Biochemist: The target is the bacterial ribonuclease VapC: MIAVDTNLLVYAHRRESRYHGAAASIMRGLAEGNDVWAIPWPCCYEFLSVVTNRRIWKENATSQEQSWRQLTAWTSSPSVRLIGETEDFTQILERFVLRPRVIGGVVHDARIAAICVAHGVDALLTRDRDFSLFPELRTSNPIPDTHHQQPRP

The starting minibinder is: SKEKLKEKMRKAVAKYMKMVEKAANDPNITEKEFDKILKKYQKELIKILKKIVKGFPYADIILPQWARYVKRRMKNAKKKLKKLKKKQ

Folding the sequences together gives this model.
Amino acid sequence: MIAVDTNLLVYAHRRESRYHGAAASIMRGLAEGNDVWAIPWPCCYEFLSVVTNRRIWKENATSQEQSWRQLTAWTSSPSVRLIGETEDFTQILERFVLRPRVIGGVVHDARIAAICVAHGVDALLTRDRDFSLFPELRTSNPIPDTHHQQPRP
Amino acid sequence: SKEKLKEKMRKAVAKYMKMVEKAANDPNITEKEFDKILKKYQKELIKILKKIVKGFPYADIILPQWARYVKRRMKNAKKKLKKLKKKQ
């Protein structure tokens, strides 16, 4: 089961992103495909928070209604699972948060990683988030930036 | 709730895909007969999904997505039977 991180959701949502085309194609393939895939609940909340944030986007911020509409499109997929904390989550989280440098905002990364591990996620698709402190979670960047050029629409 | 809505739609899809599998396992079925069954079941299933989603918020997003999913499932079933019949 493949899970998707917040940064792919934001790229797929924001048409002006240089990664929009690739991210939107990945999300469409997952959402309309036959294979079970997942979005961690923390990533759903983070998506809503990021895209509506007027301090980040100014007048280009997404409205509350449009952000929920976009999230509904993904979470209404026939094949999606929304994954959250399990009975085993506390044991996994304890192991993760007691590691060196898992402090402050990195605890949020530990939460996402623990949810993915608890649900047996094969890989978390992410471009921008470093999960190297949580090697139990396999990650993959489906949008490599090998050219450092203008994004293609 | 939306989770109950999705569960109803998944159950309807699962019921029809079981019927499709049963038809595909008939040793006497032809590709032409199977295609007719797929078209009939696709139309029936989409009508059921439309009824389930009617009146729910965001039905204009949900129904087209699930309709494309159903069409993809039927297309894959047609391809699978065609490949099996070529082996025979």

Structural biologist: Every structure and every effect on binding discussed here is computed rather than measured.

Biochemist: The first mutant combines K2L, R10Q and W66H. What do those binder residues touch?

Structural biologist: Lys2 hydrogen-bonds to target Thr75, and Arg10 grazes target Pro78. Trp66 rests against that proline and hydrogen-bonds to the target's Ser76 backbone. Predicted affinity falls sharply, and no reliable complex emerges. Histidine may cover the proline poorly, but this mutant cannot separate the three effects.

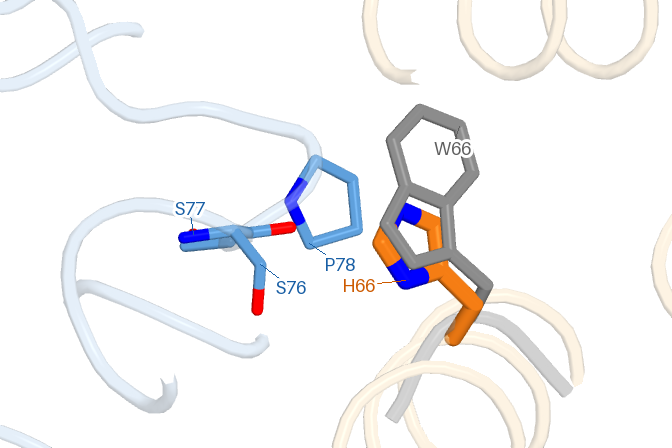
W66H beside target Ser76, Ser77 and Pro78, with the old side chain gray, the new one orange and the target's residues blue. Dashes in these pictures mark polar contacts in a single prediction; the text counts only contacts that most of the models share.

Biochemist: What about I62Y?

Structural biologist: Ile62, in the binder's third helix, just brushes target Ser76. This mutant is less likely to bind, by the model. The tyrosine packs against Ser76, and binder Lys6 and Gln65 gain hydrogen bonds, so the contacts don't explain the decline.

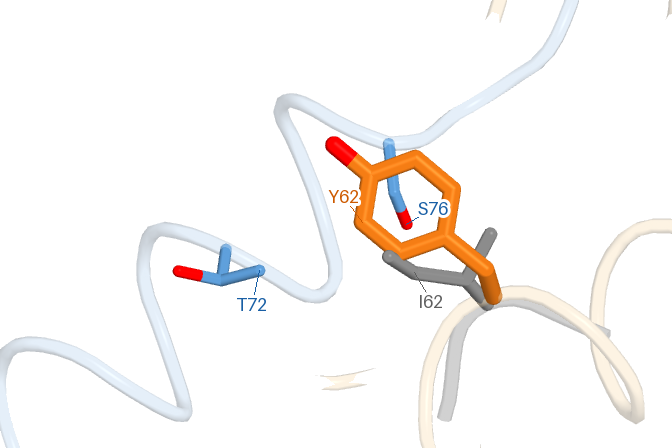
I62Y with target Thr72 and Ser76.

Biochemist: And Y69E, R72F and R73Y together?

Structural biologist: Binder Tyr69 lies against target Pro78. Binder Arg72 skims target Glu32 and Asn34, and Arg73 skims Asn34. Computed binding goes down steeply, leaving no dependable pose. Removing positive charges and adding a negative one near Glu32 could be unfavorable, as could losing the ring on the proline.

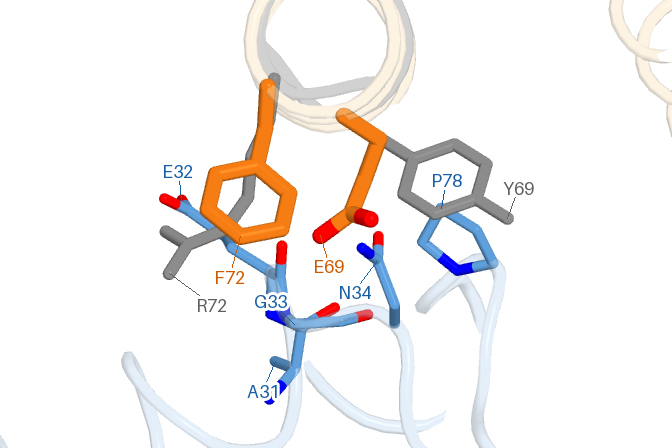
Y69E and R72F, overlaid on the earlier design's pose, near target Glu32, Asn34 and Pro78.

Biochemist: How does Y58Q with R68W fare?

Structural biologist: Tyr58, in a binder loop, packs against target Trp68, Arg69 and Thr72. Binder Arg68 forms a salt bridge with target Glu32, though it also sits near the like charge of target Arg28. The pair is predicted to be very harmful, and the binder finds no trustworthy placement. Losing either the aromatic packing or the salt bridge might be responsible.

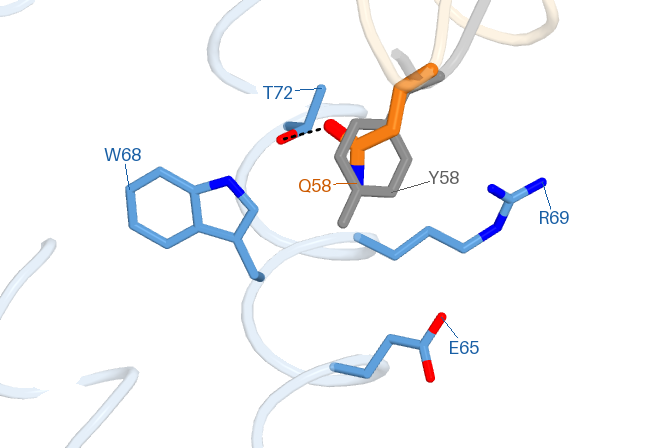
Y58Q with target Glu65, Trp68, Arg69 and Thr72.

Biochemist: Suppose the substitutions are K2G, K6S and R68K.

Structural biologist: In the binder's first helix, Lys2 bonds to target Thr75, while Lys6 bonds to that residue's backbone and leans on target Ser76. Binder Arg68 pairs with target Glu32. This set is expected to reduce affinity greatly, with no convincing complex. Lysine preserves the charge at 68, but glycine and serine probably cannot reach as far as the lysines they replace.

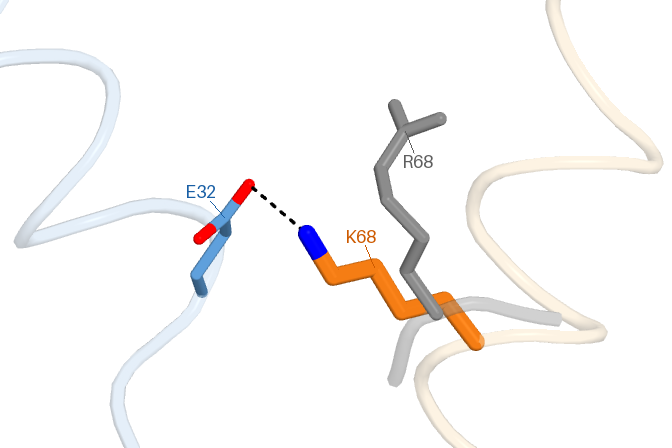
R68K beside target Glu32.

Biochemist: What does Y69N do alone?

Structural biologist: It replaces the binder ring that rests on target Pro78. Predicted affinity falls a long way, and the pose becomes uncertain. With nothing else changed, this shows that the position matters. Aromatic rings stack well on proline, and a small amide probably cannot supply that surface.

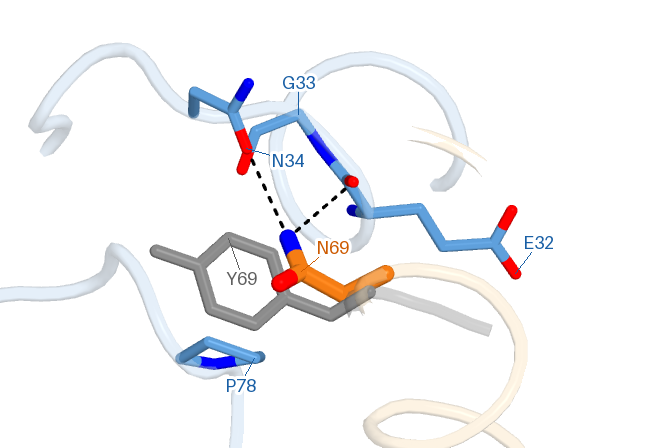
Y69N among target Glu32, Gly33, Asn34 and Pro78.

Biochemist: Now take K6L, Y58T and Y69S.

Structural biologist: Binder Lys6 contacts target Thr75 and Ser76, binder Tyr58 covers target Trp68, Arg69 and Thr72, and binder Tyr69 meets target Pro78. The mutant is far less likely to bind, by the model, and has no credible pose. Losing Tyr69 might suffice, given Y69N, so we learn little about the other two.

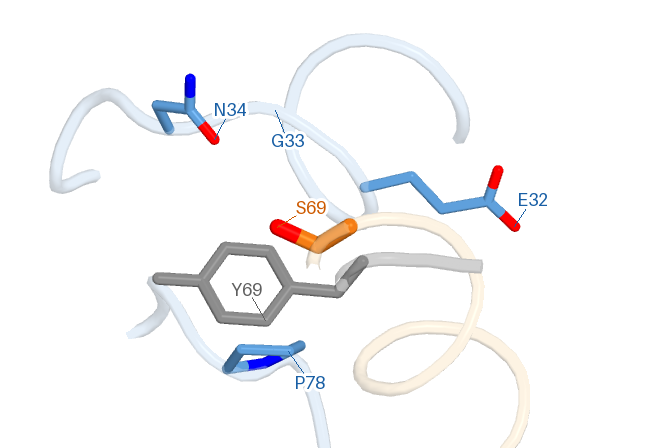
Y69S, superimposed on the earlier design's pose, with target Glu32, Asn34 and Pro78.

Biochemist: What happens with R10M and R73A?

Structural biologist: Both binder arginines make only glancing contact, Arg10 with target Pro78 and Arg73 with target Asn34. The pair is predicted to be harmless but no real help, so the starting design remains the running best. Met10 packs on Pro78, Ala73 still skims Asn34, and binder Lys6 shifts from target Thr75 and Ser76 toward Ser77, Pro78 and Val80. Neither arginine seems essential in this arrangement.

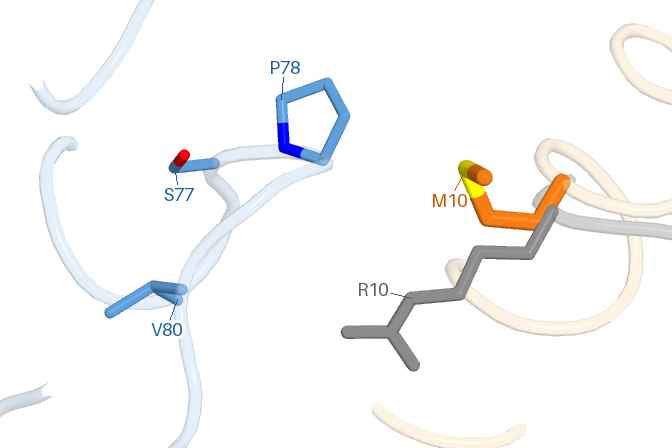
R10M with target Ser77, Pro78 and Val80.

Biochemist: And K2L by itself?

Structural biologist: Binder Lys2 starts with its hydrogen bond to target Thr75. Computed binding goes up, and this mutant becomes the running best. Leu2 packs against target Ser76, while binder Lys6 gains a bond to the target's Ser77 backbone and binder Gln65 one to Ser76. Nonpolar packing may be worth more here than a flexible lysine's hydrogen bond. It also suggests that the first mutant's trouble came from R10Q, W66H or both.

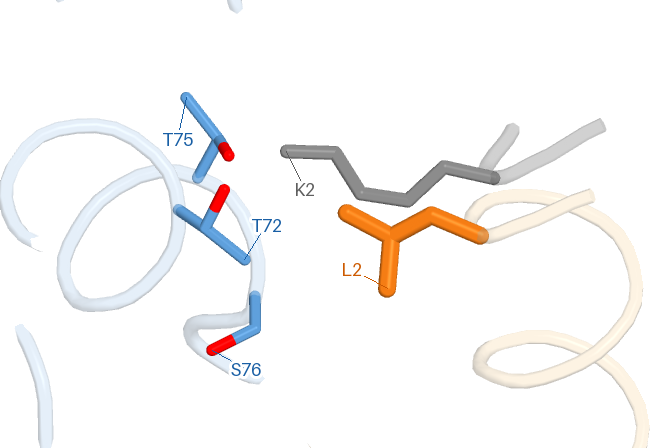
K2L with target Thr72, Thr75 and Ser76.

Biochemist: With Leu2 in place, what do Q65M and N76D do?

Structural biologist: Binder Gln65 hydrogen-bonds to target Ser76 and the backbones of Ala73 and Ser77. Binder Asn76 hardly reaches target Asn34. Together they are expected to enhance affinity, and both join the running best. Met65 nestles against target Ala31, Ser77 and Pro78, while Asp76 makes no lasting contact. Binder Tyr69 adds packing on target Glu32 and a bond to Asn34, and binder Arg73 now bonds to the Glu32 backbone. A flexible nonpolar chain plausibly suits the space between alanine and proline, though neither substitution is tried alone.

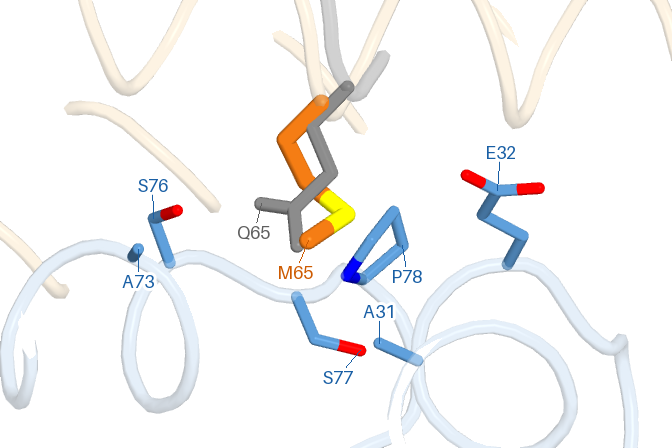
Q65M among target Ala31, Glu32, Ala73, Ser76, Ser77 and Pro78.

Biochemist: How about adding R10K, I61V and K80E?

Structural biologist: Binder Arg10 now bonds to the target's Pro78 backbone, and binder Ile61 packs on target Arg69 and Ala73. Binder Lys80 has no persistent contact. Predicted affinity rises, so all three are carried forward. Lys10 keeps the bond and also packs on Pro78, Val61 meets target Thr72, and Glu80 stays clear of the target. Binder Met9, Ile62 and Met65 gain packing on target Pro78, Thr72 and Glu32, respectively, while binder Tyr58 leaves Thr72 and Trp66 leaves Pro78. The smaller valine may let the helix settle differently, but the credit cannot be divided.

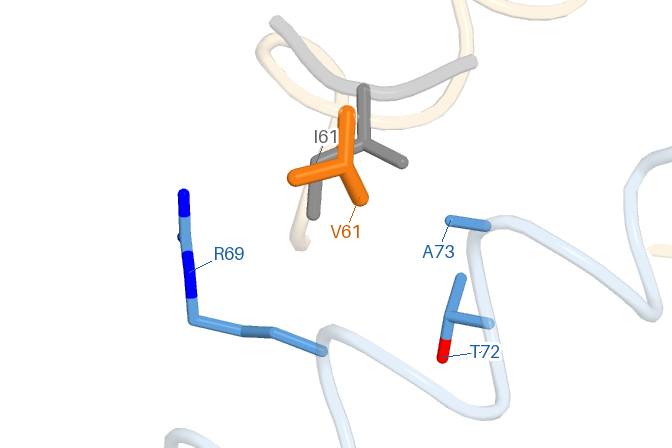
I61V with target Arg69, Thr72 and Ala73.

Biochemist: What follows from K6H, M65Y and Y69S?

Structural biologist: Binder Lys6 bonds to the target's Thr75 and Ser77 backbones, and binder Met65 lies against target Ala31, Glu32 and Ser77. Binder Tyr69 touches target Glu32, Asn34 and Pro78. Against the running best, computed binding goes down drastically, and no reliable pose remains. A rigid ring might crowd position 65, but losing Tyr69 could be enough.

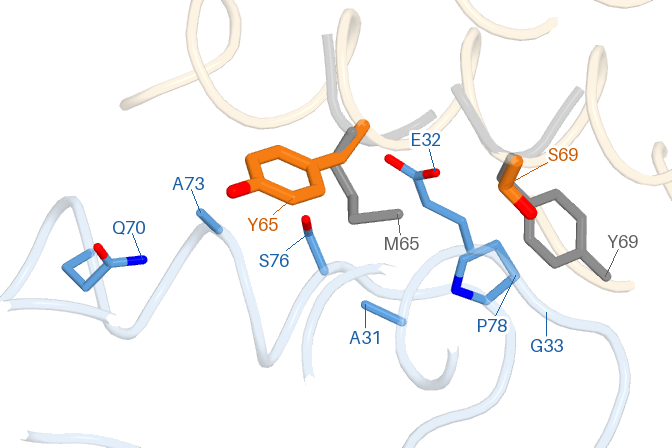
M65Y and Y69S near target Ala31, Glu32, Ala73, Ser76 and Pro78.

Biochemist: And R73Q alone?

Structural biologist: In the running best, binder Arg73 bonds to the target's Glu32 backbone and packs on Asn34. The substitution is predicted to be strongly harmful. Gln73 bonds to Asn34, but binder Met65 and Tyr69 lose Glu32 and Met9 loses target Pro78, despite added packing by binder Leu2, Tyr58 and Trp66. Alanine was tolerated here alongside R10M, when the arginine scarcely touched the target. Its reach and charge seem to matter once it engages Glu32.

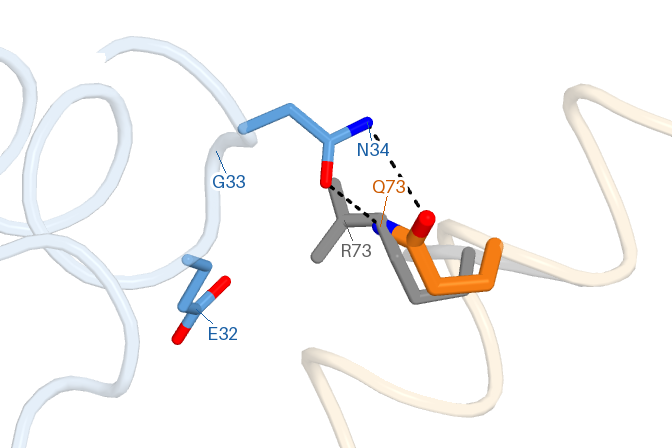
R73Q with target Glu32, Gly33 and Asn34.

Biochemist: What about D60W with W66Y?

Structural biologist: Binder Asp60 forms a salt bridge with target Arg69, and binder Trp66 bonds to the target's Ser76 backbone. The model finds this mutant much less likely to bind and cannot place it with confidence. Tryptophan cannot make the salt bridge, and tyrosine puts its hydrogen-bond donor in a different spot, so either could contribute.

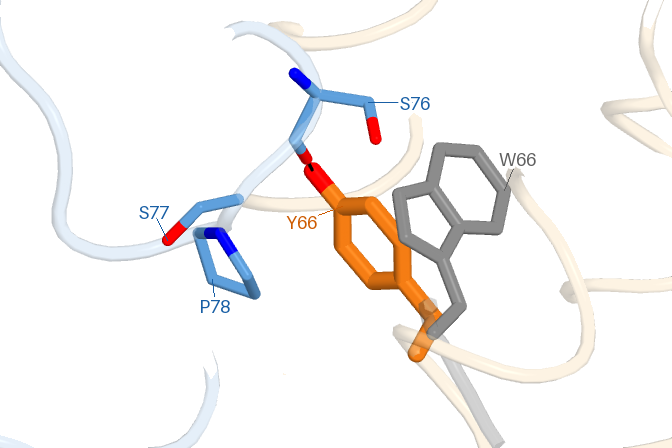
W66Y beside target Ser76, Ser77 and Pro78.

Biochemist: And K6A, Y58F and Y69V?

Structural biologist: Binder Lys6 holds the target's Thr75 and Ser77 backbones, binder Tyr58 packs on target Trp68 and Arg69, and binder Tyr69 spans target Glu32, Asn34 and Pro78. Predicted affinity falls markedly. Phe58 keeps its packing and adds target Glu65 and Thr72, but Ala6 loses steady contact. Val69 touches Glu32 and Pro78 without bonding to Asn34, and binder Met65 slides away from target Ala31 and Glu32. The lost hydrogen bonds and the smaller side chain at 69 are plausible causes.

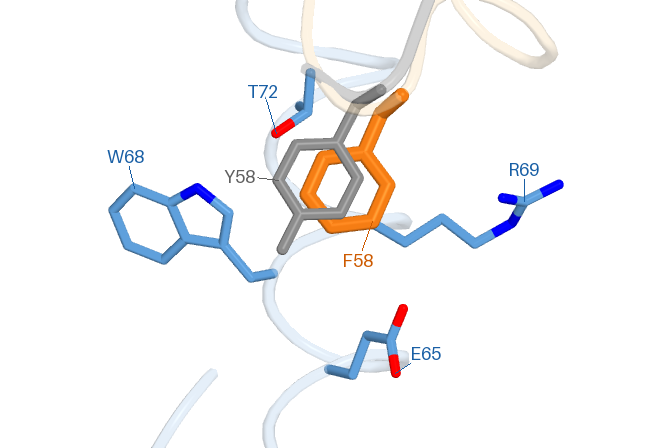
Y58F with target Glu65, Trp68, Arg69 and Thr72.

Biochemist: Which design is best overall?

Structural biologist: The one carrying K2L, R10K, I61V, Q65M, N76D and K80E. Its modelled interface is confident, and it is predicted to bind far better than the start: SLEKLKEKMKKAVAKYMKMVEKAANDPNITEKEFDKILKKYQKELIKILKKIVKGFPYADVILPMWARYVKRRMKDAKKELKKLKKKQ

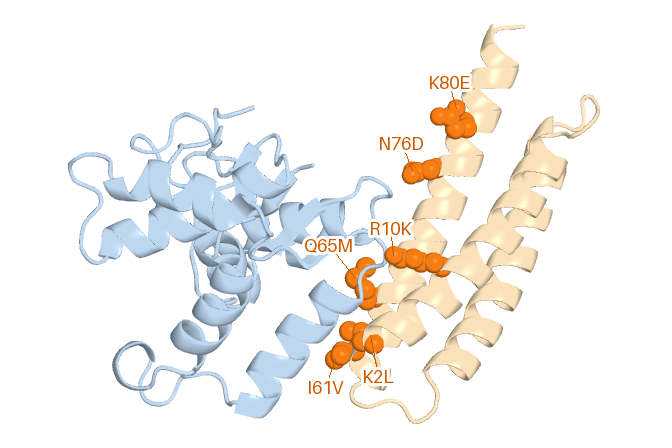
The whole final complex, with the target pale blue, the binder pale orange and side chains that differ from the start as orange spheres.

Biochemist: So what does this target want from a binder?

Structural biologist: The predictions favor covering the target's Thr75 to Pro78 stretch and its neighboring Ala31 to Asn34 segment. The clearest preferences in the binder are tyrosine at 69, arginine at 73 once it reaches target Glu32, and leucine over lysine at 2. Evidence from combined substitutions supports methionine at 65 and modest nonpolar residues at 61 and 62, where tyrosine at 62 is unfavorable on its own. It also supports keeping binder Lys6, Lys10 and Trp66 as donors to the target's backbone, and an aromatic residue at 58 against target Trp68 and Arg69. Binder Asp60 and Arg68 supply the charges opposite target Arg69 and Glu32. The predictions argue against shrinking binder Tyr69, removing those charged partners, or assuming that extra contacts mean tighter binding.